The target is 3-dehydroquinate dehydratase from Carnobacterium: MKIVIINGPNLNFLGTREPEIYGTQTLEEIESKIQKYAETQEVDCSFFQSNSEGELIDRIQQAHMDKADGIVLNPAAYTHYSYAIHDAVKSIMIPTVEVHLSAIHARESFRKESVIASACIGQISGFGPTGYLLAIHALKEVIK

The starting design is an 84-residue minibinder: SEAELLRALEAFFKRAAEAGARSFLVLRDGDRVVGLAYNERRGDYAVWEKNIETGETRESRDEADSVEEAARRHGFDLSKLRRD

This is the structural model for those sequences.
């Protein structure tokens, strides 16, 4: 089973910025944790992070070309306004789980609903890095 | 603990998949966790709730028209929980 983990803008700064909200782990430490869990689940994971909407769209499309079985997507700030990412996820028809590290509303009070959620099979929010592990398991249970 | 959360939610996802659920929402806010999965055969949400501090767990069904309304009925306002 092949799952692609795609992380949006500024997630490469995890561990430094706002650790009370996002925790102290770096993206590399989070990816290592995900990789170890995936190995126990017999899942092949690949990782991608970009600050660019276009690069995220290209990577989503490449998952289709690579015949990936599932996607775990943390779209970060693009959650709230990227209809282009929504359309990319919807068009490739690969089961996608949307993940958010934090559920603390007060930090980003101007943020709105996810415009990507309707293209995804589910959302997992507020578990920090554990949310990625949960997303992998959800994909395993859905993909038969 | 992480391991306990993984086991509990792994069971939730397994039950949701066996019921034919095609969509889900899992949220954590402080000590409260909710999992919602739409059961297309019944036309309602399977709702699973856990309080991490007390260990209390509840399962129920909700006939809301949307995942947002179902979450709200169980104490989660999605308009205040969206981020990253």
């Amino acid at each position: 089973m092949k799952i692609v983990i795609i992380n949006g803008p500024n997630l490469n700064f995890l561990g430094t910025r706002e650790p009370e909200i996002y925790g102290t782990q770096t993206l590399e430490e989070i990816e290592s944790k995900i990789q170890k869990y995936a190995e126990t689940q017999e899942v092949d994971c690949s990782f991608f992070q970009s600050n660019s909407e276009g690069e995220l769209i290209d990577r989503i499309q490449q998952a289709h070309m690579d015949k990936a079985d599932g996607i775990v997507l943390n779209p970060a700030a693009y959650t709230h306004y990227s209809y282009a990412i929504h359309d990319a996820v919807k068009s490739i028809m690969i089961p996608t789980v949307e993940v958010h590290l934090s559920a603390i509303h007060a930090r980003e009070s101007f943020r709105k609903e996810s415009v990507i959620a309707s293209a995804c099979i589910g959302q997992i929010s507020g578990f920090g890095p554990t949310g990625y592990l949960l997303a992998i398991h959800a994909l395993k249970e859905v993909i038969k | 603990s992480e391991a306990e959360l993984l086991r509990a939610l792994e069971a939730f996802f397994k039950r949701a998949a066996e019921a034919g659920a095609r969509s889900f929402l899992v949220l954590r806010d402080g000590d409260r966790v909710v999992g919602l999965a739409y059961n297309e055969r019944r036309g309602d949400y399977a709702v699973w709730e856990k309080n991490i501090e007390t260990g209390e767990t509840r399962e129920s069904r909700d006939e809301a028209d949307s995942v947002e309304e179902a979450a709200r009925r169980h104490g989660f306002d999605l308009s205040k929980l969206r981020r990253d």

The site combines an exposed strand edge, around target residues Ile121 to Ser125, with a largely hydrophobic surface formed by Phe127 and the helix carrying Leu133, Leu134 and Ala138. The binder's first strand pairs with that edge through backbone hydrogen bonds from Phe24, Val26 and Arg28. Its first helix lays Leu5, Leu6, Leu9 and Phe13 across the hydrophobic surface, and its terminal Asp84 reaches target Tyr22, Asn74 and His100. All structures and binding outcomes here are computed, not measured. Each variant is made from the best design so far, which I call the parent.

The first variant changes binder Glu2 to Tyr and Lys80 to His. Computationally, it binds far less favorably than the parent. Glu2 makes a salt bridge with target Lys33 and a hydrogen bond to Thr130, whereas Lys80 only grazes target Ile104 and His105. Losing the charge pair is a plausible cause, but the variant has no reliable placement on the target from which to check.

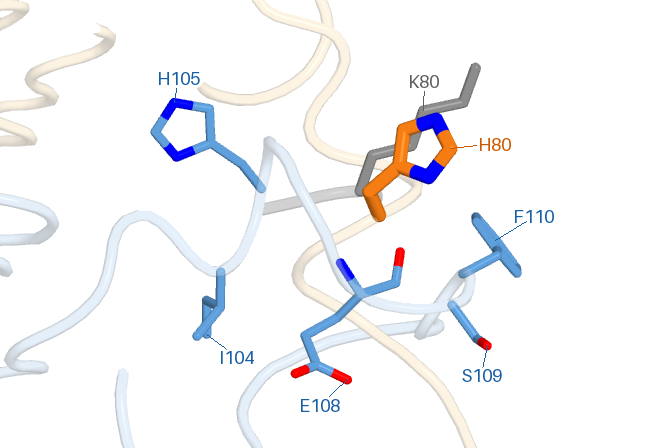
Binder Lys80 to His near target Ile104 and His105, with the old side chain gray, the new one orange and target residues blue. Only one of the repeated predictions is pictured each time, with dashes for its possible hydrogen bonds; some don't hold up in repeat predictions, and the text doesn't count them.

With Val26 to Ala and Leu27 to Pro, predicted affinity is far lower, and no trustworthy complex emerges. Binder Val26 pairs with the backbone of target Gln123 and Ser125 and rests against Phe127. Alanine offers less surface, while proline lacks a backbone NH and fits poorly in a strand, so it may disturb the pairing next door.

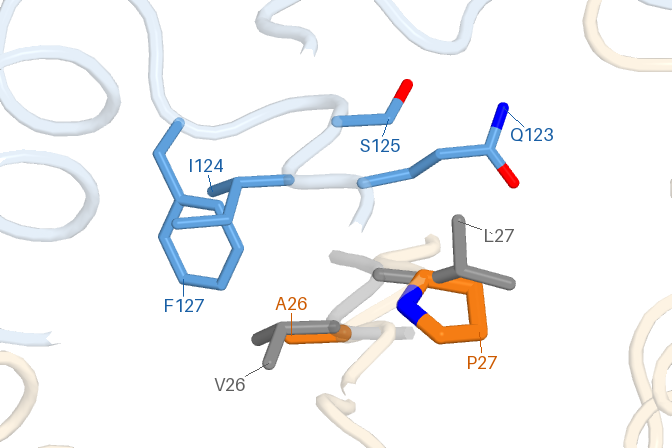
Binder Val26 to Ala and Leu27 to Pro, overlaid on the parent's pose beside target Gln123, Ser125 and Phe127.

Putting Phe24 to Gln and Arg82 to Lys on the binder sends modelled binding sharply down. The Phe24 ring sits among target Val97, Ile121, Gly122, Ile124 and Ala138, while Arg82 hardly reaches target Arg111. The new arrangement is uncertain, but a polar amide is probably a poor filling for that nonpolar pocket.

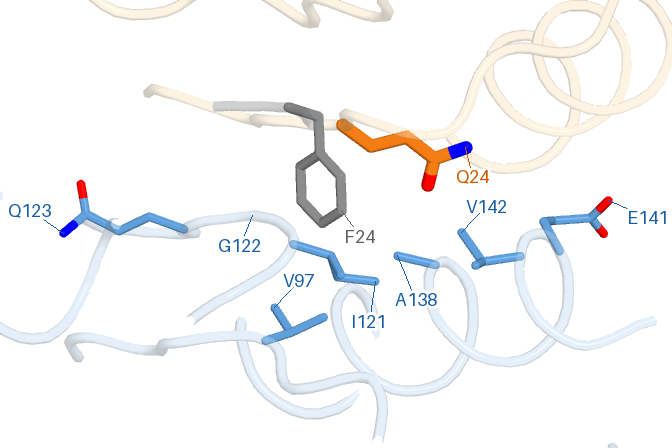
Binder Phe24 to Gln among target Val97, Ile121 and Ala138.

The binder carrying Phe24 to Asp and Leu81 to Ile is computed to bind far worse than the parent. Leu81 touches target Ala103, and isoleucine is chemically similar. Aspartate at 24 is the likelier problem, since it would bury a charge in the hydrophobic pocket, though there is no dependable structure to confirm this.

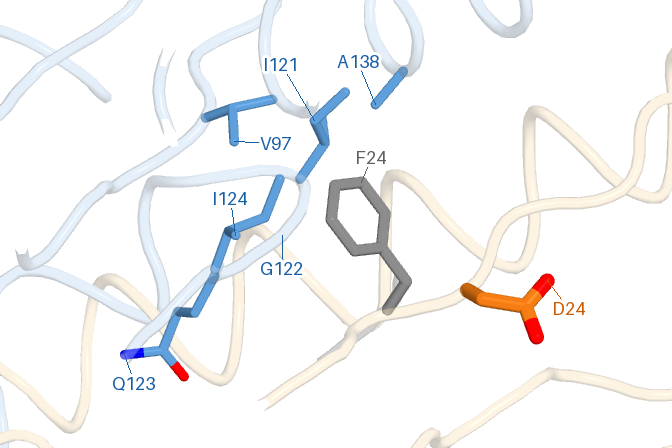
Binder Phe24 to Asp, overlaid on the parent's pose near target Val97, Ile121 and Ile124.

For Leu9 to Tyr with Glu10 to Asn, expected affinity is far lower. In the parent, Leu9 lies against target Phe127 and Leu134, and Glu10 against target His137. Tyrosine may crowd the first contact and the shorter asparagine may fall short of the second, but the variant's position is unresolved.

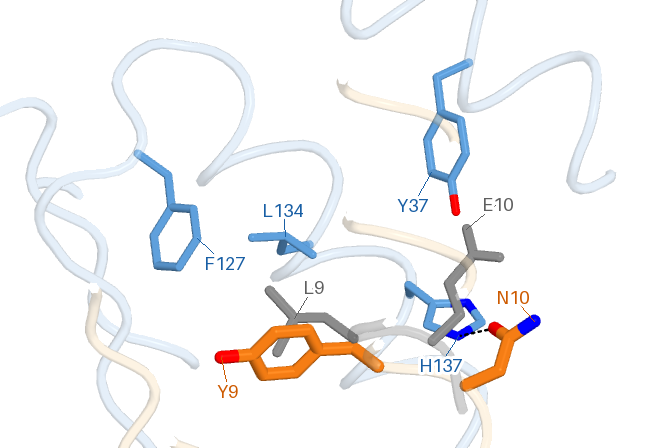
Binder Leu9 to Tyr and Glu10 to Asn, with target Tyr37, Phe127, Leu134 and His137.

Leu9 to Asp and Asp84 to Trp take predicted binding steeply down, leaving no convincing bound structure. The first would put a carboxylate against target Phe127 and Leu134. The second puts a bulky ring where binder Asp84 hydrogen bonds to target Asn74 and the backbone of Leu101 and Ser102. Either could be responsible.

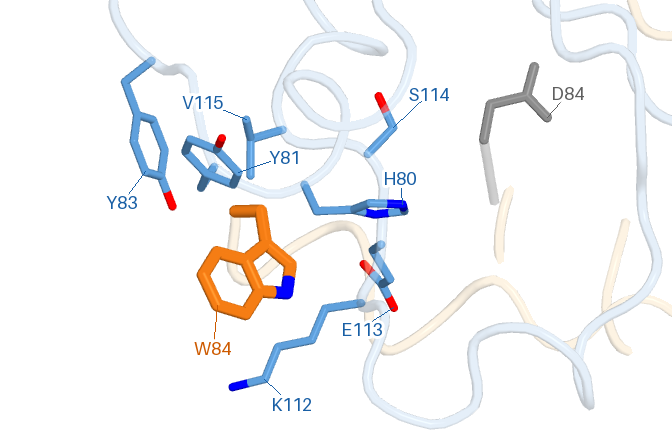
Binder Asp84 to Trp, overlaid on the parent's pose, with target His80, Tyr81 and Lys112.

Computationally, Phe24 to Val with Asp84 to Val compares very unfavorably with the parent. Valine keeps binder position 24 hydrophobic but would fill less of the pocket, and at 84 it cannot make side-chain hydrogen bonds. Size may therefore matter at 24, although this variant also cannot be placed reliably.

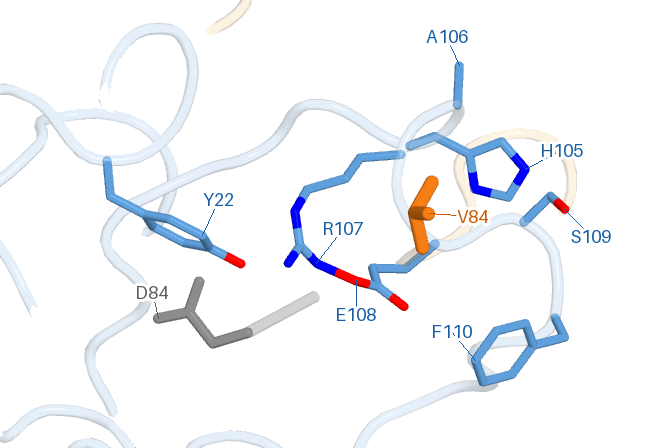
Binder Asp84 to Val, overlaid on the parent's pose, with target Tyr22, His105 and Phe110.

The variant with Leu25 to Lys and His74 to Tyr has higher predicted affinity, and both substitutions carry forward in the new parent. Leu25 simply rests against target Gln123, whereas lysine hydrogen bonds to it, a sensible match for a polar amide. Binder position 74 has no consistent target contact before or after.

The binder also shifts. Its Leu27 meets target Ala103, Phe13 leaves target Leu134, and Asp84 loses its bond to target Asn74. Binder Asp77 replaces Glu68 as the like charge near target Glu113. The lysine's hydrogen bond is an attractive explanation, but its contribution isn't isolated.

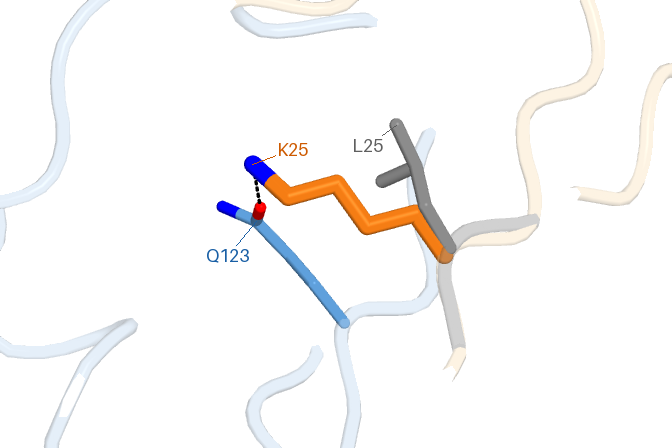
Binder Leu25 to Lys beside target Gln123.

Lys25 to His and Arg42 to Glu bring modelled binding down from this parent. Histidine touches target Gly122 and gives up the Gln123 hydrogen bond, while binder position 42 makes no lasting contact. Binder Phe24 also slips from target Val97, Ile121 and Gly122 toward Val142. This fits the idea that lysine's reach helps keep the strand seated.

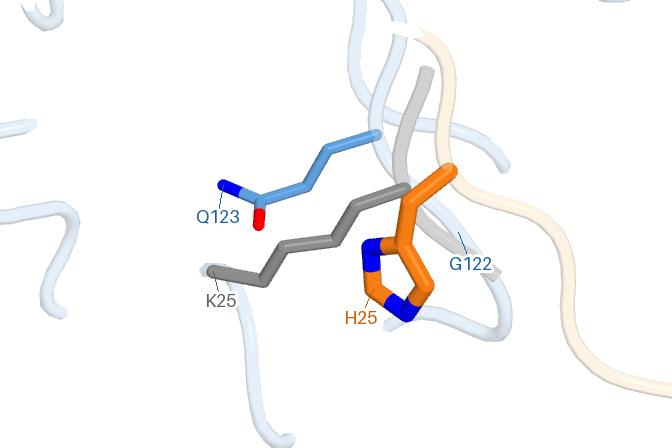
Binder Lys25 to His beside target Gly122 and Gln123.

A binder with Glu10 to Ser and Leu81 to Asn is computed to bind less well than the parent. Serine keeps the contact with target His137 and even adds a hydrogen bond, and position 81 has no steady partner either way. Those local contacts don't explain the loss, though binder Leu27 does move off target Ala103 and Ser125.

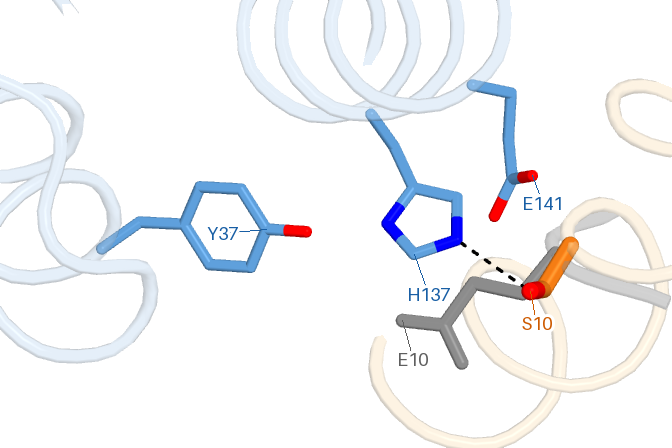
Binder Glu10 to Ser, with target Tyr37, His137 and Glu141.

With Leu6 to Ile and Leu9 to Ile, predicted affinity is lower. Position 9 keeps target Phe127 and Leu134, but position 6 trades target Tyr37, Leu133 and Leu134 for Thr130, and binder Leu5 loses target Phe127. Isoleucine branches closer to the backbone than leucine, which may change how the helix settles onto this surface.

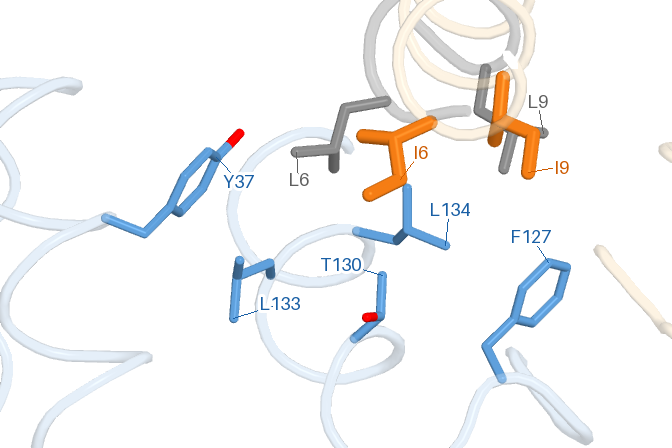
Binder Leu6 to Ile and Leu9 to Ile, with target Phe127, Thr130 and Leu134.

Leu5 to Ile and Leu6 to Val move computed binding down. Both keep their target partners, with Ile5 adding Thr130 and Val6 adding His137. However, the binder shifts, its Glu2 loses the hydrogen bond to target Thr130, and Leu27 leaves target Ala103 and Ser125. Beta-branched residues may suit this helix poorly even when they touch more neighbors.

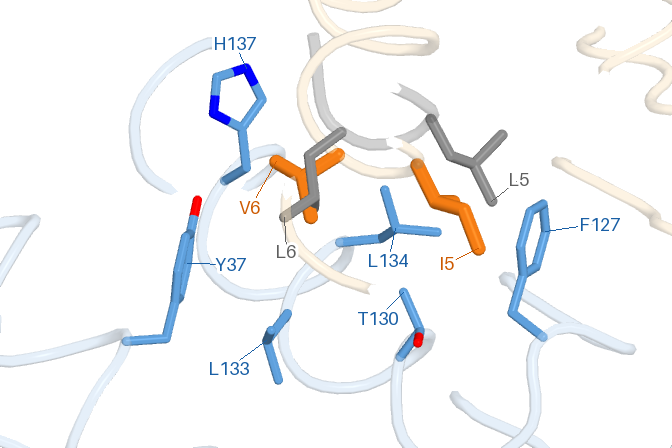
Binder Leu5 to Ile and Leu6 to Val, with target Tyr37, Phe127 and Leu133.

The binder carrying Glu2 to Lys and Phe13 to His is predicted to bind much less favorably, with no well-defined complex. Lysine would turn the salt bridge with target Lys33 into a repulsion. Histidine would put a more polar ring where Phe13 meets target Ala138 and Glu141. Both may contribute.

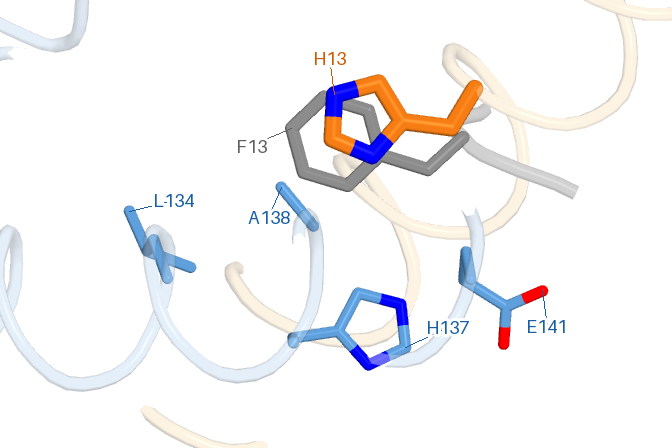
Binder Phe13 to His near target His137, Ala138 and Glu141.

For Leu6 to Glu with Arg28 to Lys, modelled affinity is far lower. Lys28 preserves the backbone bond to target Ser125 and the contacts with Gly126 and Phe127. Glu6, in contrast, loses target Tyr37, Leu133 and Leu134 and finds no stable replacement. The likely cost is a charge facing a hydrophobic patch.

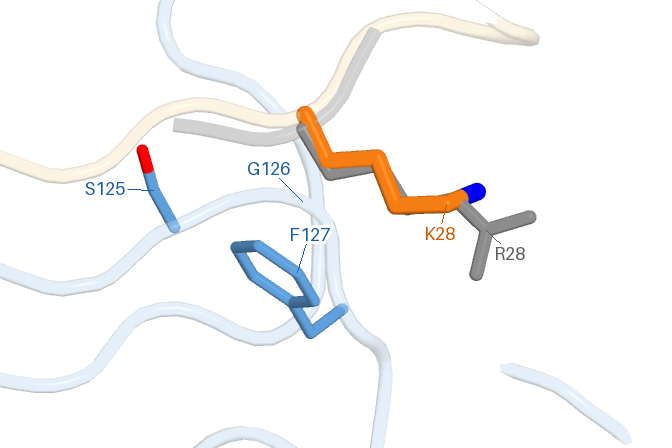
Binder Arg28 to Lys beside target Ser125, Gly126 and Phe127.

Phe13 to Leu and Val26 to Leu send predicted binding strongly up, and this variant becomes the parent. Leu26 keeps the backbone pairing and the contact with target Phe127, and its longer side chain also reaches target Ile124 and Leu134. Leu13 stays on target Ala138 and exchanges Glu141 for His137 as the binder shifts. Fuller packing between the target's strand and helix probably helps, and the smaller residue at 13 may accommodate it.

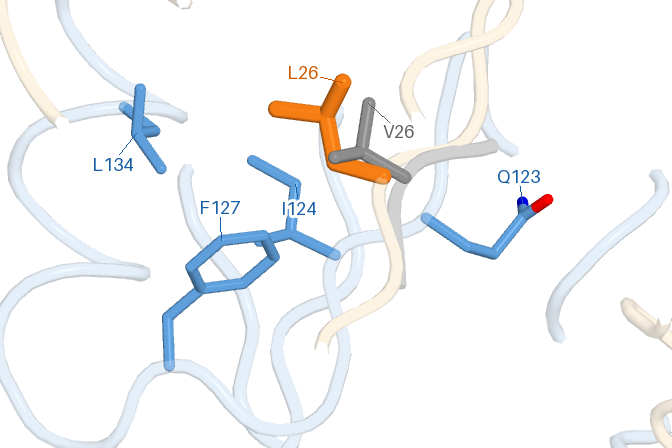
Binder Val26 to Leu, with target Ile124, Phe127 and Leu134.

Computationally, Leu26 to Val with Asp65 to Glu binds far less favorably than this parent. Valine keeps the backbone bonds but loses target Ile124 and Leu134, while binder position 65 has no regular contact in either form. Since Leu13 is still present, this points to Leu26 as an important part of the previous gain.

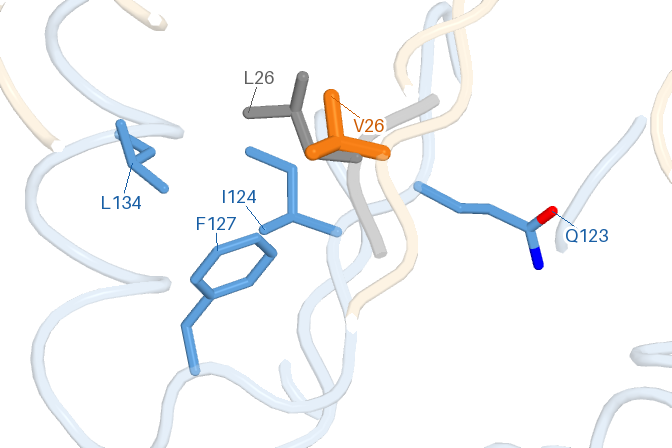
Binder Leu26 to Val, with target Ile124, Phe127 and Leu134.

With Ser79 to Trp and Asp84 to Met, expected affinity is similar, and the parent stays. Trp79 loses a backbone bond to target Lys112. Met84 only brushes target Tyr22, giving up hydrogen bonds to Arg17, Asn74 and Leu101. These tail contacts may therefore add little, which would shift suspicion toward binder positions 9 and 24 in the earlier variants that changed Asp84.

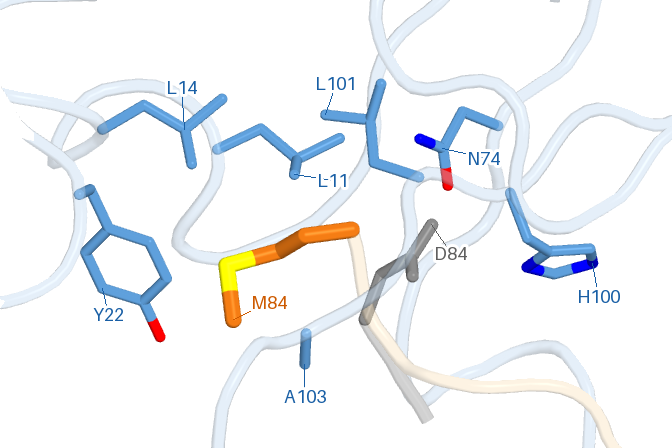
Binder Asp84 to Met, with target Tyr22, Asn74 and His100.

The best design overall carries Phe13 to Leu, Leu25 to Lys, Val26 to Leu and His74 to Tyr. Its interface is confidently modelled, and it is predicted to bind far better than the start.

Its sequence is: SEAELLRALEAFLKRAAEAGARSFKLLRDGDRVVGLAYNERRGDYAVWEKNIETGETRESRDEADSVEEAARRYGFDLSKLRRD

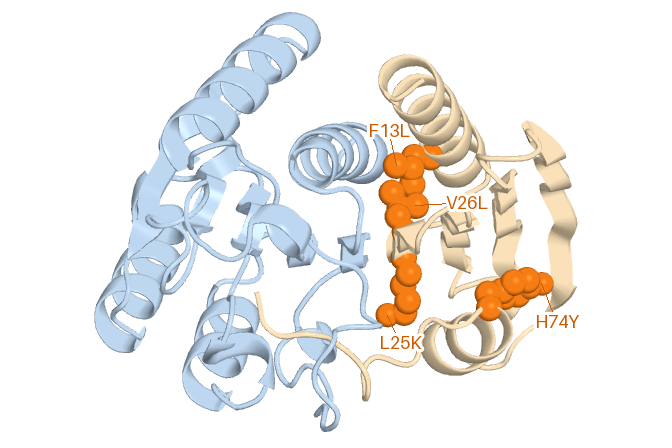
The final complex, with the target pale blue, the binder pale orange and the side chains that differ from the start as orange spheres.

For this target, the predictions favor a binder strand paired with the Ile121 to Ser125 edge, with side chains that fill the hydrophobic space beside it. That means a large nonpolar residue such as Phe at binder position 24, and Leu at 26 to reach target Ile124, Phe127 and Leu134. Between them, a long hydrogen bond donor such as Lys25 appears to suit target Gln123. On the binder helix, they favor leucines at 5, 6, 9 and 13, with an acidic residue at 2 facing target Lys33. The tail at binder positions 79 and 84 looks less demanding.

Because the substitutions came in pairs, each single-position preference is an inference. With that caveat, the predictions argue against proline in the binder's pairing strand, small or polar residues at 24, short side chains at 26, charges at 6 or 9, beta-branched replacements for the helix leucines, and giving up the negative charge at position 2.